Nanobody mutations against proteasome assembly chaperone 3

The target is proteasome assembly chaperone 3 from Diptera.

Target sequence: MYNIRVLKMKDSVLLYIGQDKAESFDEMAVAMPNANNASEVIGTTIIGPPDGSGAQDLAQRLAKKLKKQVYLSLGSSVPNDRIVRPSIEKKIFDDIKNNIECF

Starting nanobody, numbered sequentially along the chain: EVQLVESGGGVVQPGGSLRLSCAASGSTSGAIVSAWYRQAPGKQRELVALILRAGVTMSADSVKGRFTISRVNAKDTVYLQMNSLRPEDTALYYCYMDYMTSSSASNYWGQGTLVTVSS

All structures and outcomes here are computed predictions, not measurements.

1. Problem: With the starting nanobody as the template, what do Ile32Leu in CDR1 and Ser103Gly in CDR3 do? Solution: The candidate underperforms in silico and is dropped. Binder Ile32 rests on target Val30 and makes a backbone hydrogen bond to target Tyr71, while binder Ser103 only grazes target Ile42. The candidate cannot be placed reliably, so either leucine's different branching or glycine's flexibility could be responsible.

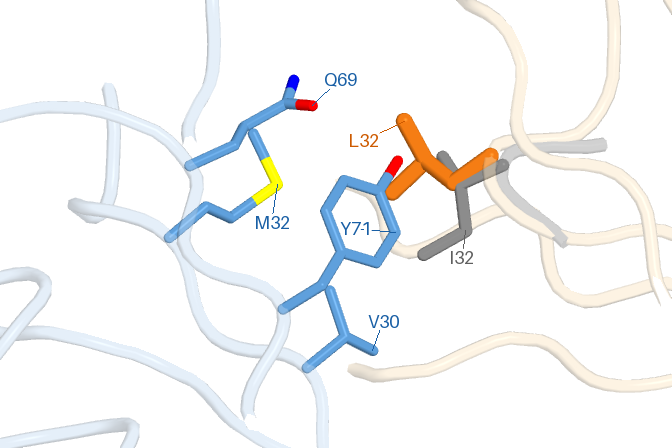
Ile32Leu, with the old side chain gray, the new one orange, and target Val30, Met32, Gln69 and Tyr71 blue. Only one of the repeated predictions is pictured each time, with dashes for its possible hydrogen bonds; the description keeps to bonds found in a majority of the models.

2. Problem: What follows from Arg53Lys in CDR2 and Asn107Lys in CDR3? Solution: This is a predicted gain, and both mutations enter the template. Binder position 53 skims target Tyr71 before and after. Binder Asn107 hardly reaches target Thr44, whereas lysine hydrogen bonds to it and to the backbone of target Thr45. The longer donor is the likelier cause, though neither mutation is tested alone.

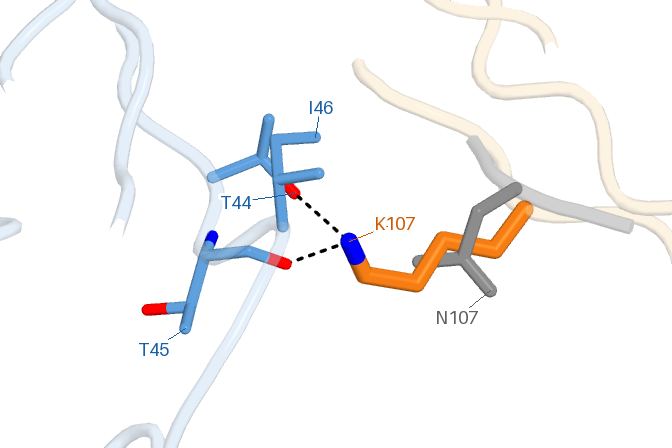
Asn107Lys beside target Thr44, Thr45 and Ile46.

3. Problem: How do Ser59Val in CDR2 and Asp98Asn in CDR3 fare? Solution: The candidate is level by the score, so the template stays. Valine, like serine, only brushes target Phe25. The neutral asparagine loosens the contact that aspartate makes with target Ile46, while binder Met58 gains contact with target Met28, possibly in compensation.

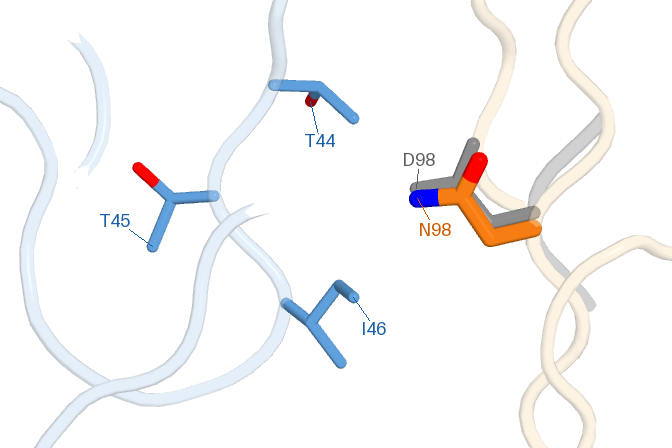
Asp98Asn beside target Thr44, Thr45 and Ile46.

4. Problem: What about Ser59Gly in CDR2 with Lys107Ser in CDR3? Solution: The candidate is predicted to bind more weakly and is set aside. Binder position 59 stays marginal to target Phe25. Serine at 107 has no lasting contact, giving up the hydrogen bonds to target Thr44 and Thr45. This suggests that reach matters there, although glycine may also loosen CDR2.

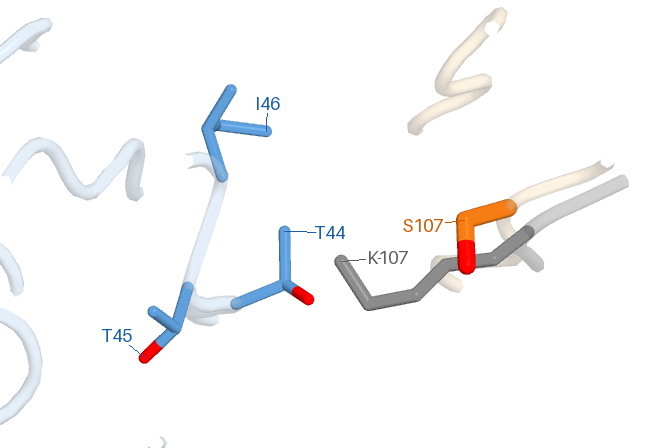
Lys107Ser near target Thr44, Thr45 and Ile46.

5. Problem: How does the template respond to Val33Ile in CDR1 and Thr101Trp in CDR3? Solution: The predicted loss is large, and neither mutation is kept. Binder Val33 sits against target Ile46 and Tyr71, and binder Thr101 lightly touches target Met32 and Ile42. Both replacements add bulk, so crowding is plausible, but no dependable complex emerges to show it.

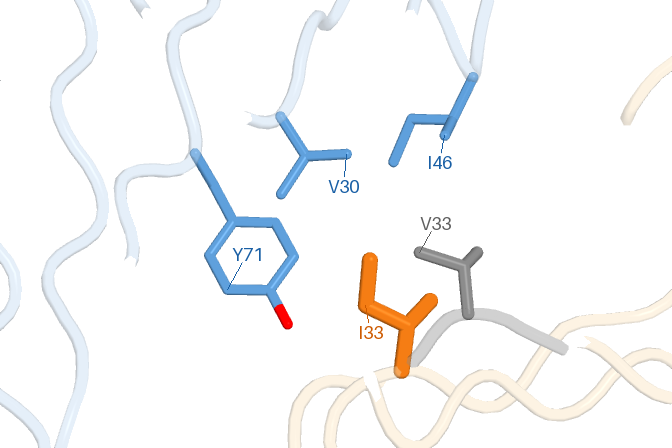
Val33Ile among target Val30, Ile46 and Tyr71.

6. Problem: What happens when CDR3 takes Asp98Trp, Thr101Phe and Lys107Thr? Solution: The candidate is far inferior by the score, and the template stands. Aromatic rings replace small residues beside target Ile46 and Met32, and a short threonine replaces the lysine that bonds to target Thr44 and Thr45. The new binding arrangement is uncertain, and any of these changes could contribute.

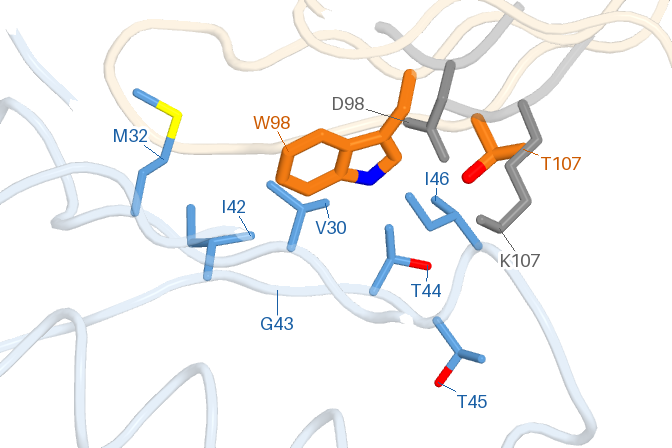
Asp98Trp and Lys107Thr with target Val30, Met32 and Ile42 through Ile46.

7. Problem: Where do Ser59Trp in CDR2 and Ser104Tyr in CDR3 lead? Solution: Predicted binding is essentially unchanged, and the template is retained. Despite their size, the rings merely graze target Phe25 and Ile42, respectively, as the serines do. These positions appear to lie at the rim, where there is room for bulk but little to bury it against.

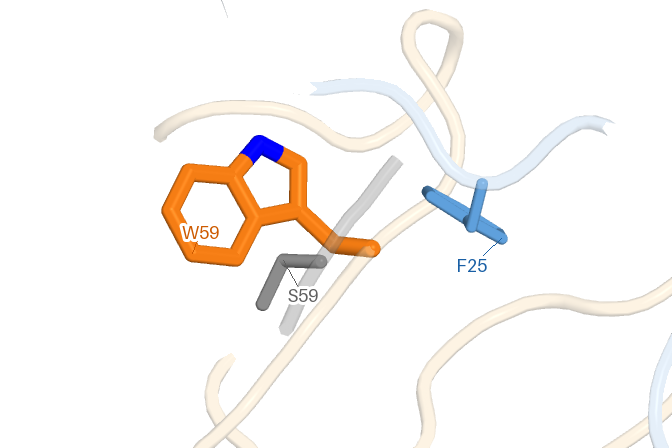
Ser59Trp next to target Phe25.

8. Problem: What comes of Met58Thr in CDR2 with Asp98Thr and Ser103Ile in CDR3? Solution: The candidate ties in silico and is not adopted. Binder Thr58 preserves the contact with target Phe25, Thr98 gives up target Ile46, and position 103 remains peripheral to target Ile42. Elsewhere, binder Leu47 loses target Phe25 while binder Lys107 settles against target Thr44, so the shifts may offset one another.

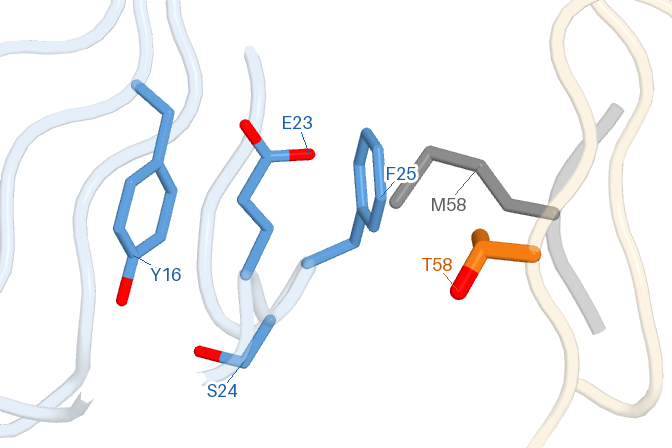
Met58Thr with target Tyr16, Glu23, Ser24 and Phe25.

9. Problem: How do Val33Ala in CDR1 and Ser103Tyr in CDR3 compare with the template? Solution: The candidate outperforms it in silico and replaces it. Binder Ala33 keeps target Ile46 but releases Tyr71, and binder Asp98 eases away from target Ile46. Where serine only skims target Ile42, tyrosine extends a hydrogen bond to target Asn36. That bond, relief of crowding at position 33, or both may explain the gain.

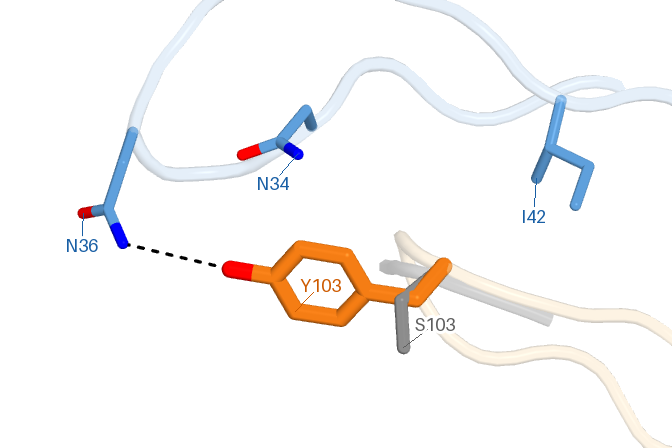
Ser103Tyr near target Asn34, Asn36 and Ile42.

10. Problem: What is the effect of Met58Tyr in CDR2 and Lys107Gln in CDR3? Solution: It is a predicted loss, so the template stays. Glutamine preserves the hydrogen bonds to target Thr44 and Thr45. Methionine lies against target Tyr16, Phe25 and Met28, but tyrosine retains only Phe25. Binder Leu50 gains target Met28 and binder Asp98 bonds to target Thr44, evidently without compensating. A rigid ring may fit this patch poorly, or lysine's charge may matter.

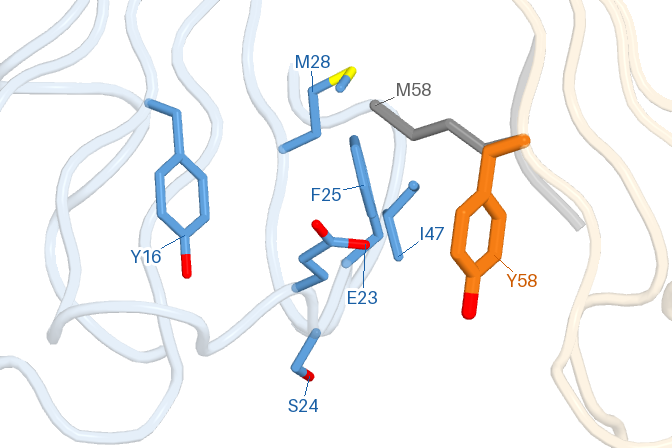
Met58Tyr with target Tyr16, Phe25, Met28 and Ile47.

11. Problem: What do Thr101Ile and Lys107Phe, both in CDR3, bring? Solution: The candidate underperforms heavily in silico and is discarded. Phenylalanine's side chain cannot supply lysine's hydrogen bonds to target Thr44 and Thr45, and isoleucine removes a hydroxyl near target Met32 and Ile42. Without a trustworthy placement, these explanations remain conjecture.

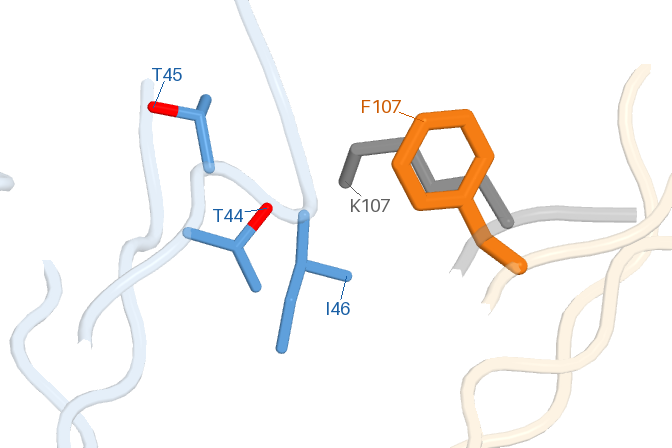
Lys107Phe beside target Thr44, Thr45 and Ile46.

12. Problem: How does Leu52Tyr in CDR2 fare alongside Ser104Leu in CDR3? Solution: The candidate is predicted to bind much more weakly, and the template holds. Binder Leu52 leans on target Tyr71, while binder Ser104 scarcely meets target Ile42. The new contacts cannot be established, but position 104 accepts tyrosine in candidate 7, so suspicion falls on the larger ring at 52.

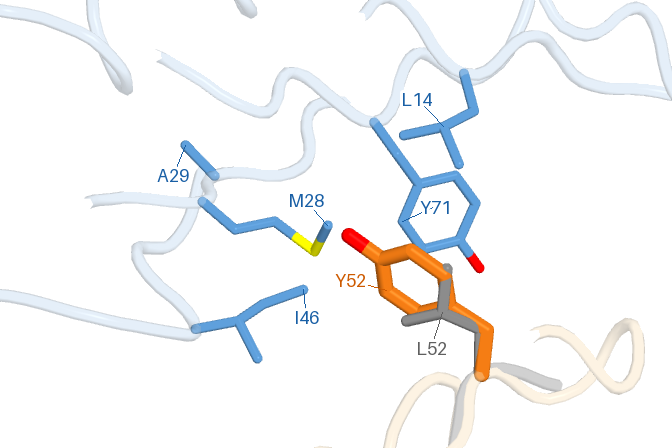
Leu52Tyr, overlaid on the template's pose, with target Leu14, Met28, Ile46 and Tyr71.

13. Problem: What results from Ala54Gly in CDR2 with Asp98Asn and Met100Leu in CDR3? Solution: The candidate is predicted to bind more tightly and becomes the template. Glycine largely relinquishes target Met9. Asparagine turns a glancing contact into a hydrogen bond to the backbone of target Thr45. Leucine covers methionine's patch of target Val30, Ala31, Met32, Ile42 and Gly43, but not Thr44. Binder Ile32 gains target Ile46 and Tyr71, binder Leu50 gains target Met28, and binder Lys107 loses its bond to target Thr44. Closer nonpolar packing may contribute; Asp98Asn, also present in the level candidate 3, cannot take sole credit.

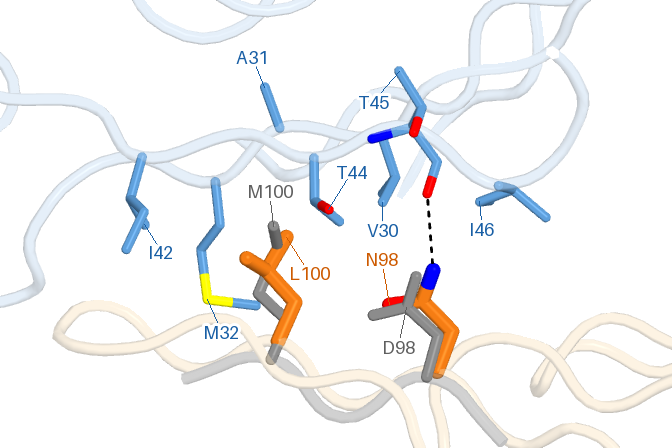
Met100Leu and Asp98Asn with target Val30, Met32, Ile42, Thr44 and Thr45.

14. Problem: What about Leu52Phe in CDR2 and Tyr103Asn in CDR3? Solution: A large predicted loss leaves the template in place. Phenylalanine keeps target Tyr71 and adds Leu14 and Met28, and binder Val56 gains target Met9. Binder Tyr103 now only brushes target Ile42, as does asparagine. The contacts do not explain the loss, though a ring at 52 again accompanies a steep decline.

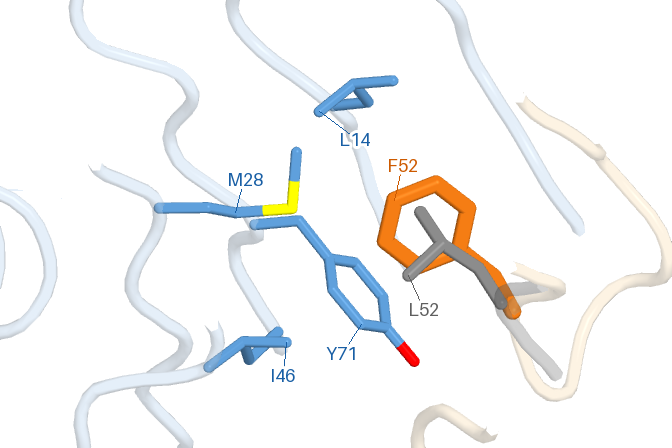
Leu52Phe among target Leu14, Met28, Ile46 and Tyr71.

15. Problem: What do Ile32Val in CDR1 and Tyr96Arg in CDR3 change? Solution: The candidate is comparable by the score and is not carried forward. The smaller valine keeps its contact and backbone bond with target Tyr71 but loses Val30 and Ile46. Arginine finds no steady partner, forfeiting tyrosine's bond to the backbone of target Ile46. Binder Lys107 also loses a bond to target Thr45, while binder Asn98 gains target Ile46. Why these losses cost so little is unclear.

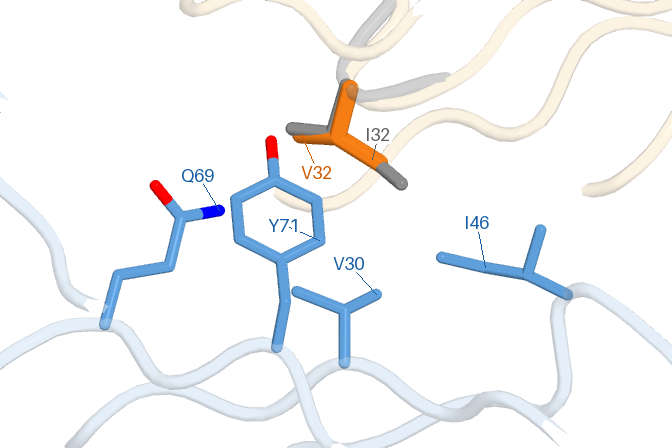
Ile32Val with target Val30, Ile46, Gln69 and Tyr71.

16. Problem: How do Leu50Arg in CDR2 and Tyr103Leu in CDR3 perform? Solution: The candidate is inferior by the score and is dropped. Binder Leu50 nestles against target Met28, Ile46 and Ile47, whereas arginine retains only Ile47. Position 103 stays marginal. Binder Leu52 and Val56 gain target Met28 and Leu7, respectively, but binder Lys107 loses a bond to target Thr45. A charge probably suits this greasy patch poorly.

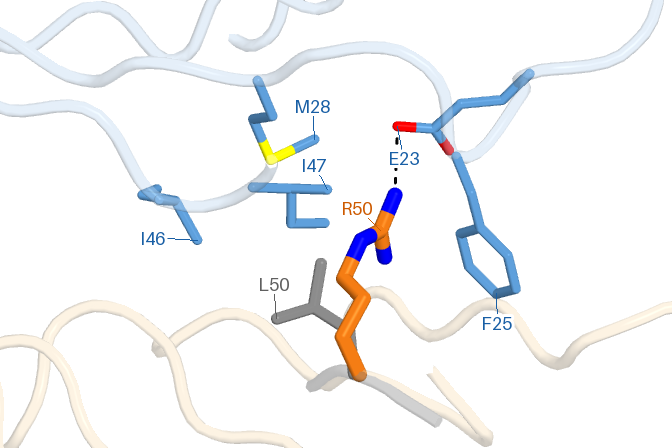
Leu50Arg with target Phe25, Met28, Ile46 and Ile47.

17. Problem: What happens with Ile32Arg in CDR1 and Leu52Trp in CDR2? Solution: The candidate underperforms by a wide margin in silico, and the template remains. Binder Ile32 contacts target Val30, Ile46 and Tyr71, and binder Leu52 shares that tyrosine. No convincing complex is predicted for their replacements. Charge on a nonpolar surface and excess bulk at 52 are both plausible causes.

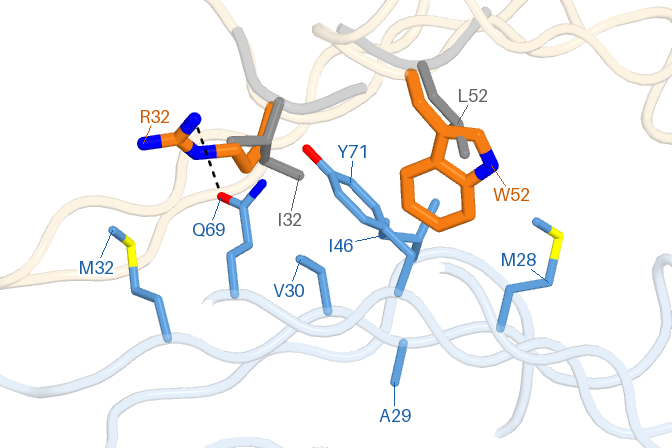
Ile32Arg and Leu52Trp with target Met28, Val30, Ile46 and Tyr71.

18. Problem: What follows from Ala33Tyr in CDR1 and Tyr103Leu in CDR3? Solution: The predicted loss is large, and neither mutation is kept. Binder Tyr33 adds target Ile47 to alanine's contact with Ile46, while binder Leu103 skims target Asn34 and Ile42. Binder Lys53, Val56 and Asn98 gain contacts, but binder Ile32 and Tyr96 lose their hold on target Ile46, and binder Leu50 loses target Met28. The ring seems to displace its neighbours.

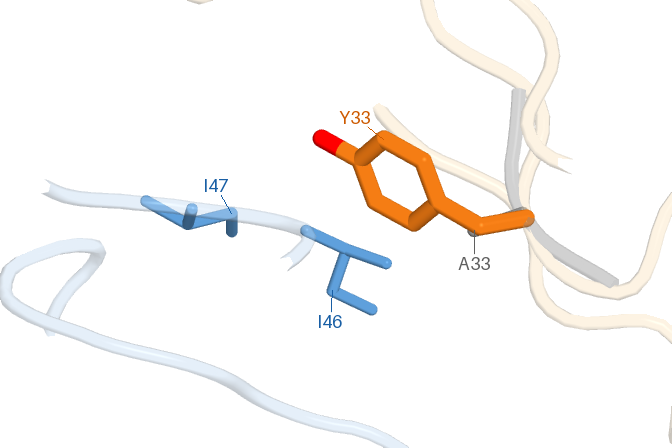
Ala33Tyr beside target Ile46 and Ile47.

The best design is candidate 13, carrying Val33Ala, Arg53Lys, Ala54Gly, Asp98Asn, Met100Leu, Ser103Tyr and Asn107Lys. It is far superior to the start by the score, and its interface is predicted with moderate confidence.

Final sequence: EVQLVESGGGVVQPGGSLRLSCAASGSTSGAIASAWYRQAPGKQRELVALILKGGVTMSADSVKGRFTISRVNAKDTVYLQMNSLRPEDTALYYCYMNYLTSYSASKYWGQGTLVTVSS

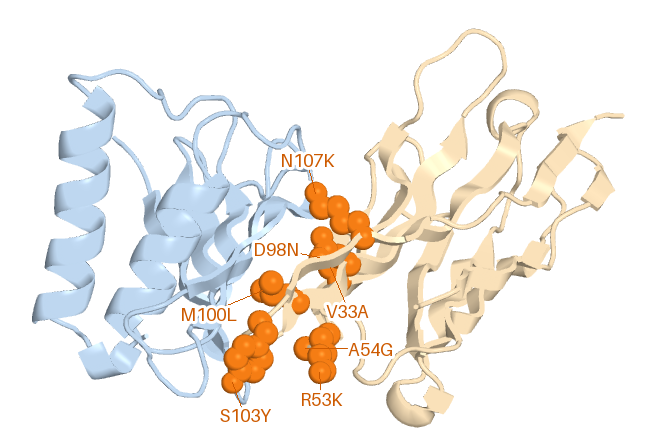
The whole final complex, with the target pale blue, the binder pale orange and side chains that differ from the start as orange spheres.

The predictions favor moderately sized nonpolar side chains against the target's strands. Binder Ile32, Ala33 and Leu52 together cover target Val30, Ile46 and Tyr71. Binder Leu47, Leu50 and Met58 cover target Phe25, Met28 and Ile47, and binder Leu100 lies across target Val30 to Met32 and Ile42. They also favor hydrogen bonding to the backbone of target Thr45, from an amide at binder position 98 and a long donor such as lysine at 107. Binder Tyr96 bonds to the backbone of target Ile46 but appears replaceable.

The predictions disfavor rings at binder position 52, large residues at 33, arginine at 32 or 50, and short or nonpolar residues at 107. Every candidate with a larger hydrophobic residue at 101 also fares poorly, while bulk at 59 and 104 offers no apparent benefit. Because the mutations always come in combination, each of these preferences is an inference.